Editing a nanobody against a hemerythrin-like protein

The target was a hemerythrin-like domain-containing protein from Nitrososphaerota: MSATEILREDHLHVKRLEHIIIKCYEALYREEDVPFSDIEKITMIITEFLDAIHHAREENSYFPCVGPSGDFEADVRKFLIEHEFGRKIAVQITHHLGKWKSGEEDREPVARFLRTYAIYLMDHLSKEDKFFDEAEKALDPAEEKEMSDYFLAAKAAAQRVDELVKEIDDLETRNWYRAEH

The starting binder was a nanobody (VHH): QVQLVESGGGLVQAGGSLRLSCAASGRTSSIYIMGWFRQAPGKEREFVAAIFWSSGAAYYADSVKGRFTISRDNAKNTVYLQMNSLKPEDTAVYYCAALAAGGILEPGGGFAAYWGQGTQVTVSS

Computed backbone of the complex, before any changes:
Amino acid sequence: MSATEILREDHLHVKRLEHIIIKCYEALYREEDVPFSDIEKITMIITEFLDAIHHAREENSYFPCVGPSGDFEADVRKFLIEHEFGRKIAVQITHHLGKWKSGEEDREPVARFLRTYAIYLMDHLSKEDKFFDEAEKALDPAEEKEMSDYFLAAKAAAQRVDELVKEIDDLETRNWYRAEH
Amino acid sequence: QVQLVESGGGLVQAGGSLRLSCAASGRTSSIYIMGWFRQAPGKEREFVAAIFWSSGAAYYADSVKGRFTISRDNAKNTVYLQMNSLKPEDTAVYYCAALAAGGILEPGGGFAAYWGQGTQVTVSS
């Protein structure tokens, strides 16, 4: 697979996570039971899959390759800012989850930042998917192969992706996720 | 912004054990992954082990599986590498590494790798 195809495959899983986050904050606002461990699993997947693996691939390899090809430097800068914004929201989810667990707060700040993250992610993914279509046209097969070899040489990350996708599968079995309204 | 200091290297006989430590300081809340690399004389640096900071999930190079164990102490911002059943082939300078998020003003994006200065491990036959 090309590097662009690998990043698109990542986005397929990220869109599943987006839907999970939406179901989670809706359940919290309905005052339905969502175990703390399920919310902790969501934040772990954000931190490891989206930030440490997917965004690191983009920020350390894909964007540096595509940006200097001319017309993409402004797009790359905007995506880097959006990635930082997303990481800051994720920190807020974890922070308020800790306060809810200790009894210092109730569920609403967690639900609020989950909602904020989902809104951010929907907009961000939509723009990046269009960006991949244009960036792919500017990349040649040798550049795509060099980046994909770089992504796949990190065997620990590749193995972790498979485990994290299984965690997404598990979250999709939760009662609060599958509940119909 | 993240500083890494290794310790615990030294000389050990084949079959022996050694424990490396790496203490992180600075913006440690931005660390996502920590790990160990090594470089033998005349060879390229190679991956040894990594641990995801949030989950504790650990991963190893095939050459060290079953002999080395990576672990973390979140309270001390420290990662450890327990090296058992050491072989002469394990002789190298061992480097601690961290993958951490940087600010948007950093060249090349928000993530950066940080490296320690290295600690020598020598395994005698």

The site was helical and rich in acidic residues. The binder's CDR1 lay against target T47, D51 and A52, while CDR2 reached target E48, I53 and the stretch from A156 to E163. CDR3 covered target D51 to E59 and I81 to R87. Numbering runs sequentially along each chain, and every edit is in the binder. All structures and outcomes here were computed rather than measured, and may not reflect real binding.

Binding was modelled for S55N, L99F and G102Y together, which hurt it badly. No reliable pose emerged. S55 had hydrogen-bonded to target E48 and R160, while L99 grazed target A52, A56 and N60, and G102 grazed target E84. A disturbed bond network or crowding by the new rings could be responsible. The starting design remained the incumbent, the best so far.

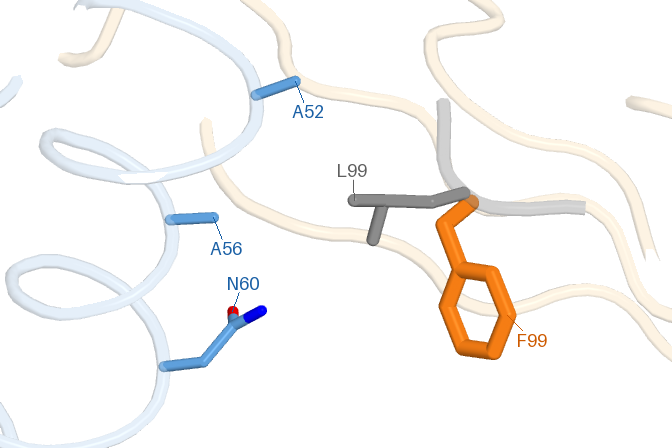
L99F laid onto the earlier pose near target A52, A56 and N60, with the old side chain gray, the new one orange and target residues blue. The close-ups each come from a single predicted structure, whose polar contacts are dashed; the discussion ignores those that don't recur across predictions.

Carrying S54A, A57I and G108H, the binder was predicted to be severely impaired, with no dependable placement. Alanine removed the hydroxyl that S54 had offered target E48, and branched isoleucine may have been too large where A57 rested on target R160. G108 had made no steady contact.

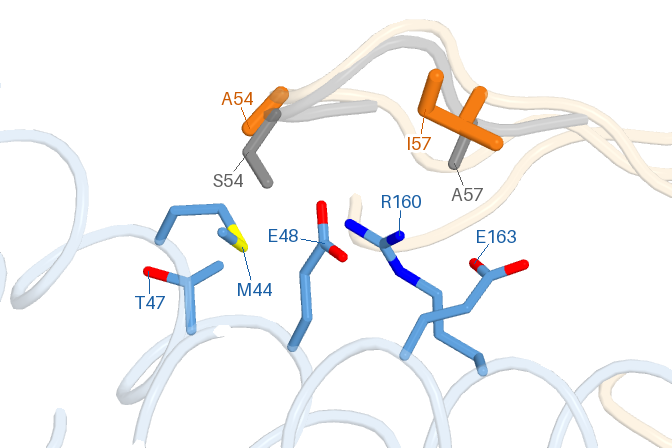
S54A and A57I laid onto the earlier pose near target E48 and R160.

S55R, I104F and L105Y seemed to diminish predicted affinity sharply, leaving the pose uncertain. Arginine might suit target E48, but S55 had also bonded to target R160, which would repel it. Phenylalanine also changed the shape that I104 had fitted against target I81 and E84. L105 had no stable partner.

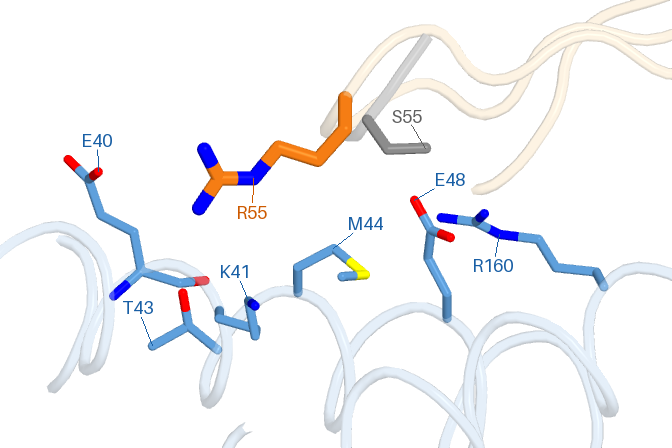
S55R laid onto the earlier pose near target E48 and R160.

Judged against the incumbent, the S29F, P107S and F111A variant's modelled hold was neither firmer nor looser. Positions 29 and 107 stayed off the target. F111 had packed against target D51, A52, H55, A56 and R87; alanine kept only A56 and the backbone hydrogen bond to target E59. Binder Y32 and G110 gained bonds to target R87 and E84, respectively, while I104 left target I81. The ring looked dispensable, but the variant was not kept.

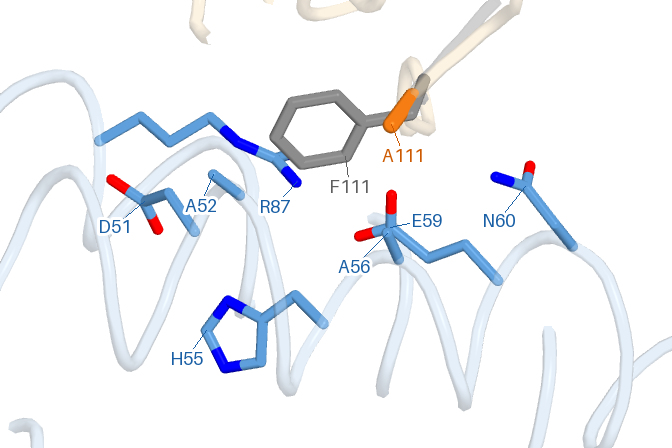
F111A with target D51, A52, H55, A56, E59 and R87.

Binding was computed for Y32N, F52Y and G108T, which weakened it greatly. The complex could not be placed with confidence. Asparagine offered less surface where Y32 had covered target T47, D51 and A52. Tyrosine added a hydroxyl where F52 had nestled against target E48, I53 and R160, perhaps without room for it. G108 had been clear of the interface.

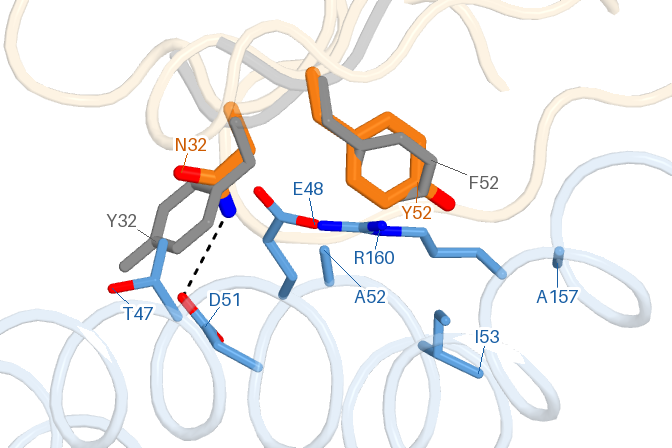
F52Y and Y32N with target D51, A52, I53 and R160.

With Y59L, G108L and G109A, the binder was expected to bind far less well, and no convincing pose appeared. Y59 had lain along target A156, Q159, R160 and E163, hydrogen-bonding to the last. Leucine could not supply that bond. Neither glycine had a steady contact, though replacing them could have restricted the loop.

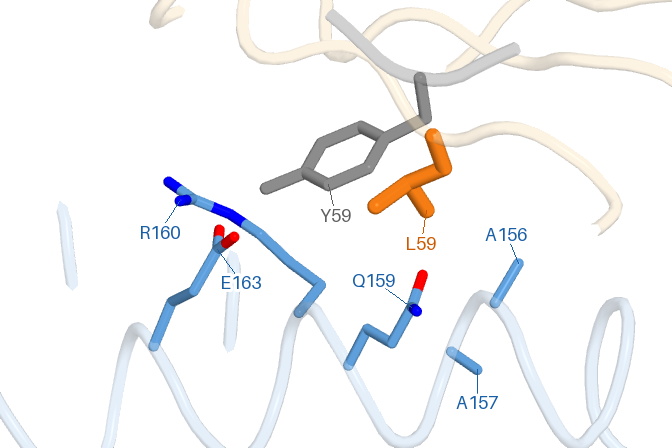
Y59L with target A156, Q159, R160 and E163.

Y32V, S54D and A57R appeared to cut predicted affinity steeply, again without a trustworthy pose. Aspartate put a negative charge where S54 had bonded to target E48, and arginine put a positive one where A57 had touched target R160. Both plausibly caused repulsion, while valine shortened the reach toward target D51 and A52.

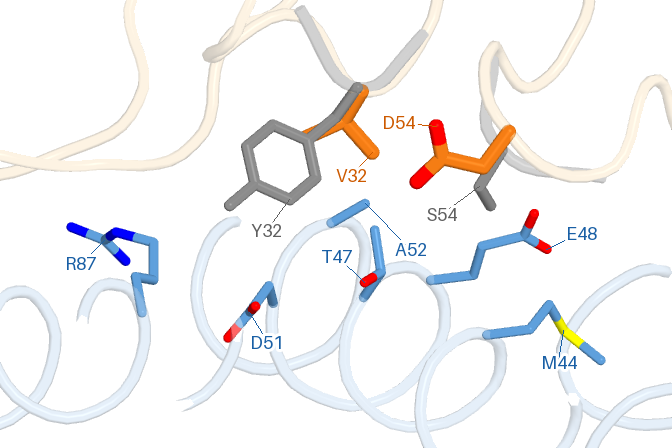
Y32V and S54D laid onto the earlier pose near target E48, D51 and A52.

Against the incumbent, the G109L and F111I variant had a firmer predicted hold. Isoleucine retained the packing on target D51, H55, A56 and R87 and the backbone bond to target E59, giving up A52. L109, like the glycine, found no steady partner. The contacts did not explain the gain. This variant became the incumbent.

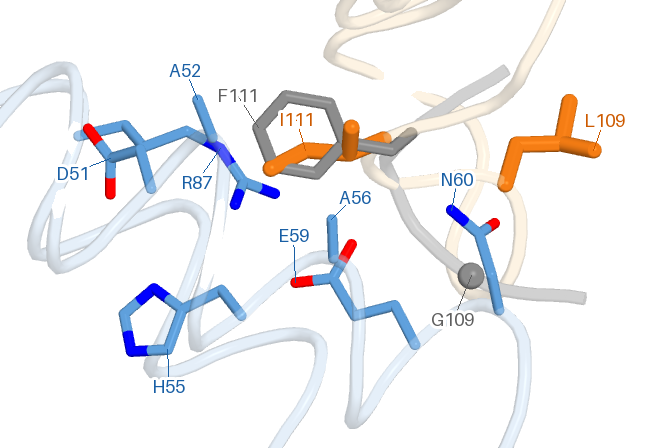
F111I and G109L with target D51, H55, A56, E59 and R87.

Binding was modelled for Y32S and S55N, which damaged it heavily and left no credible pose. Serine was probably too short to replace the tyrosine's packing on target T47, D51 and A52. Asparagine, though polar, may have misplaced the bonds from position 55 to target E48 and R160. Neither edit was tested alone.

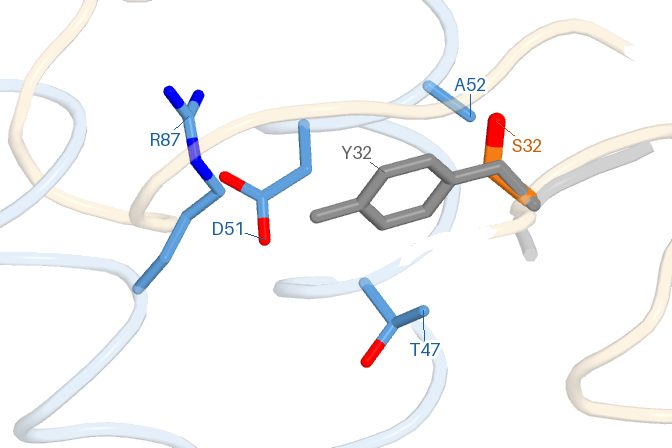
Y32S laid onto the earlier pose near target T47, D51 and A52.

Carrying S29F, S54R and I111A, the binder improved in predicted binding. S54 had only touched target E48 in the incumbent. Arginine packed along target T43, M44 and E48 and hydrogen-bonded to target T43 and the backbone of E40, its length and charge apparently suiting this acidic stretch. A111 shed the isoleucine's packing but kept the backbone bond to target E59. F29 made no steady contact, and binder Y32 gained a bond to target R87. All three edits passed into the new incumbent.

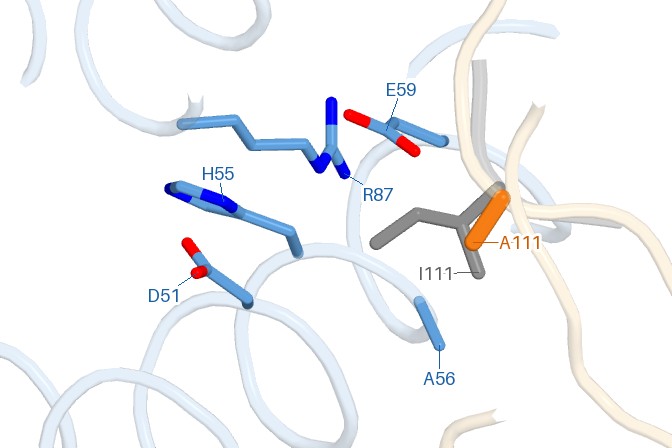
I111A with target D51, H55, A56, E59 and R87.

Y32Q and G110V seemed to lower computed affinity greatly. Glutamine bonded to target D51 and still touched A52, but lost the tyrosine's contacts with target T47 and R87. V110 lost the glycine's light touch on target E59, E84 and R87. Binder A101 gained packing on target R87, but L99 left target A52 and A56, and binder F47 left target A156. The new hydrogen bond apparently could not offset this wider loosening.

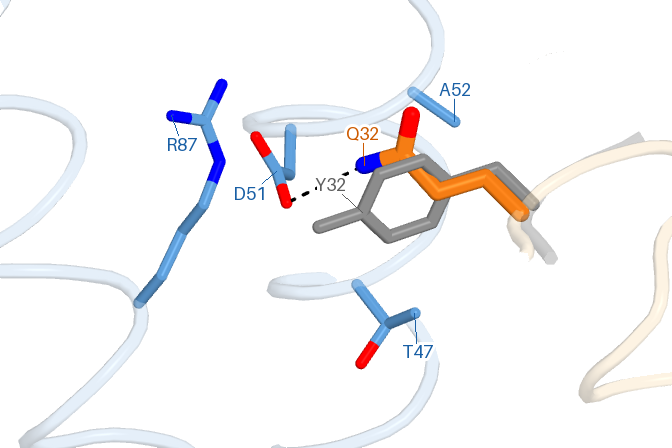
Y32Q with target T47, D51, A52 and R87.

Relative to the incumbent, the R54S, L109G and A111F variant's predicted grip was much looser. Serine merely brushed target M44, T47 and E48, without the arginine's bonds. Position 109 lost a faint contact with target E84. F111 lost the bond to target E59 and instead grazed target A154, suggesting a displaced loop. Binder Y32, L99 and I104 also lost contacts.

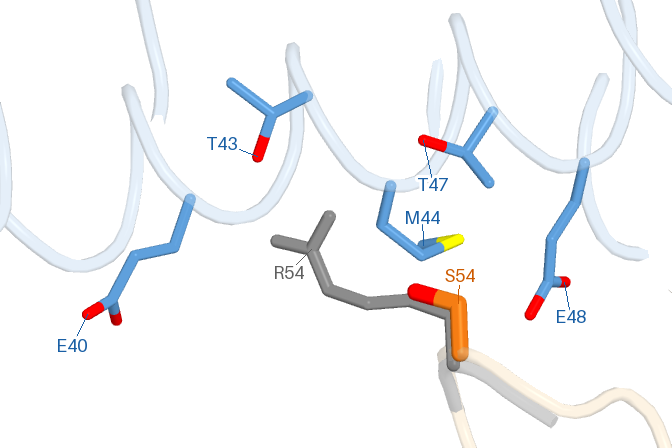
R54S with target E40, T43, M44, T47 and E48.

Binding was computed for Y32L, P107S and A113Y, which helped it. Leucine kept the packing on target D51 and A52 while giving up target T47 and the bond to R87. Y113 reached target N60, where alanine had touched nothing, and position 107 stayed off the target. Binder F52 gained target A52, A101 packed on target R87, and the G102 backbone bonded to that arginine, although I104 left target K88. The loops may have settled more snugly, but no single edit could be credited. This became the incumbent.

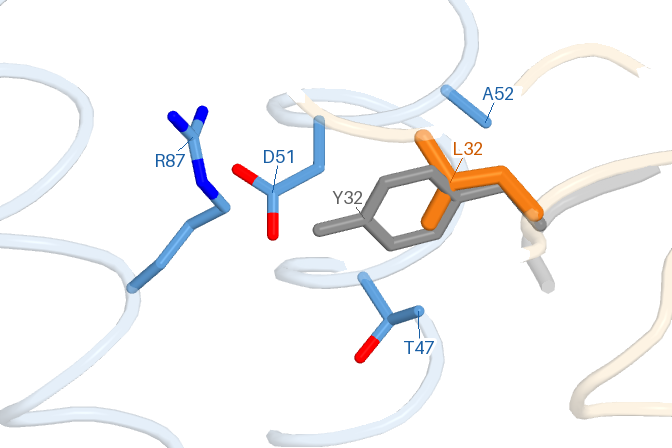
Y32L with target T47, D51, A52 and R87.

With R54S, L105G and S107T, the binder was impaired in predicted binding. Serine reduced the arginine's network along target E40 to E48 to packing on E48 alone. L105 had by now come to pack on target I81 and E84, with a backbone bond to E84, and glycine lost all of this. Neighbouring I104 also left target L80 and I81, suggesting that the two hydrophobic residues supported each other. Position 107 still had no partner.

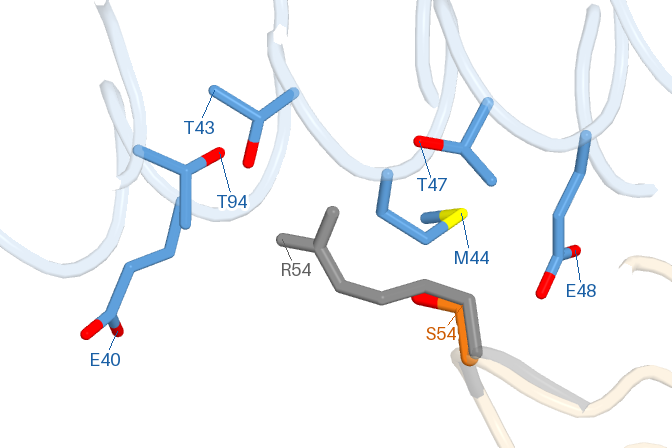
R54S with target E40, T43, M44, T47 and E48.

F52W and E106K appeared to reduce modelled affinity drastically. Tryptophan kept target E48, I53 and R160 but traded A52 for A157. Lysine removed the like-charge pairing of binder E106 with target E84, yet formed no steady contact. Hydrogen bonds were lost from binder R54 to the target T43 backbone, Y59 to target R160, and G102 to target R87. The larger ring may have shifted its neighbours, though the charge reversal could also have mattered.

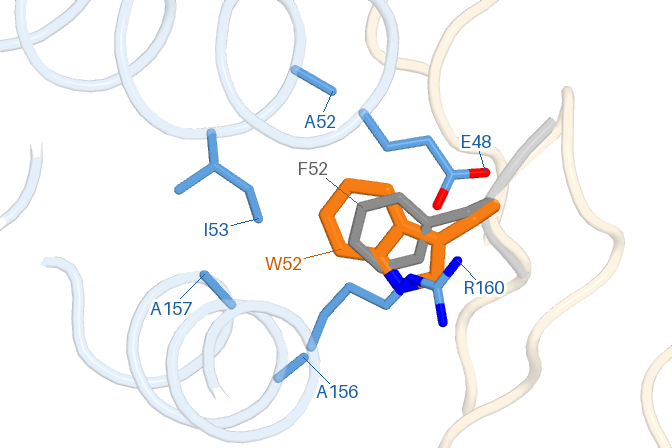
F52W with target E48, A52, I53, A157 and R160.

Judged against the incumbent, the L32K, R54S and A101I variant's expected hold was far looser. Lysine kept target A52 but lost D51, despite their opposite charges. Serine bonded to target E48 and surrendered the arginine's other contacts. I101 added target D51 to its packing on R87, but binder F52 left target A52, and the backbone bonds from G102 to target R87 and L105 to target E84 disappeared.

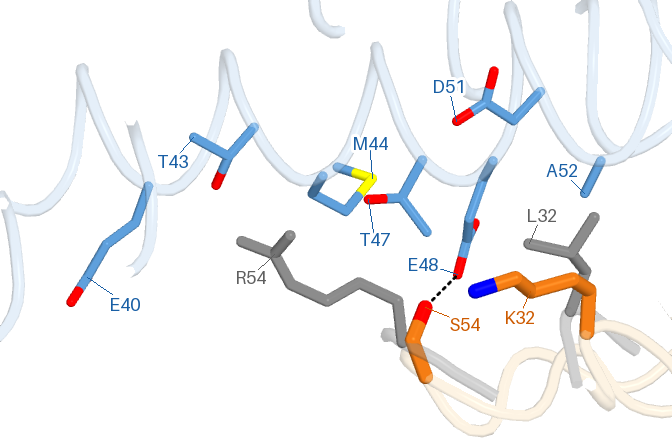
R54S and L32K with target E40, T43, E48, D51 and A52.

The best design overall carried S29F, Y32L, S54R, P107S, G109L, F111A and A113Y. It had a confidently modelled interface and was predicted to bind far better than the start.

Its sequence was: QVQLVESGGGLVQAGGSLRLSCAASGRTFSILIMGWFRQAPGKEREFVAAIFWRSGAAYYADSVKGRFTISRDNAKNTVYLQMNSLKPEDTAVYYCAALAAGGILESGLGAAYYWGQGTQVTVSS

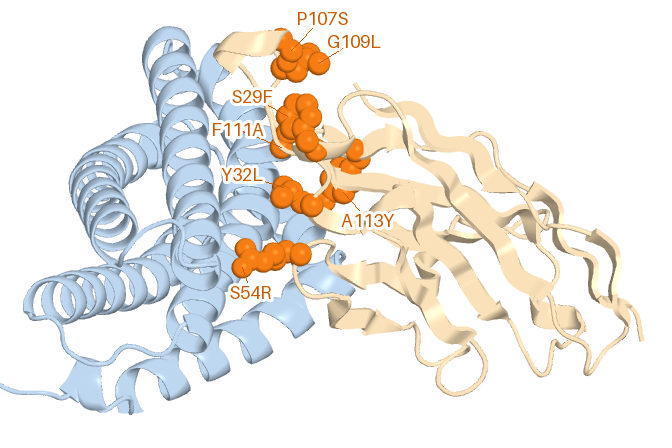
The final complex, with the target pale blue, the binder pale orange and side chains that differ from the start as orange spheres.

Although every edit was tested in company, the predictions favored a recognisable pattern. In CDR2, they favored arginine at 54 along target E40 to E48, and every return to serine fared worse. Around it they favored phenylalanine at 52 against target A52 and I53, serine at 55 bridging target E48 and R160, a small alanine at 57, and tyrosine at 59 bonding to target R160 and E163. In CDR1, leucine or tyrosine at 32 suited target D51 and A52.

In CDR3, the predictions favored hydrophobic residues at 104 and 105 against target L80 and I81, with backbone bonds from these positions to target E84, from G102 to target R87, and from 111 to target E59. Alanine sufficed at 111, and tyrosine at 113 reached target N60. They argued against smaller polar or charged replacements at 32, larger side chains at 52, 55 or 57, and like charges facing target E48 or R160.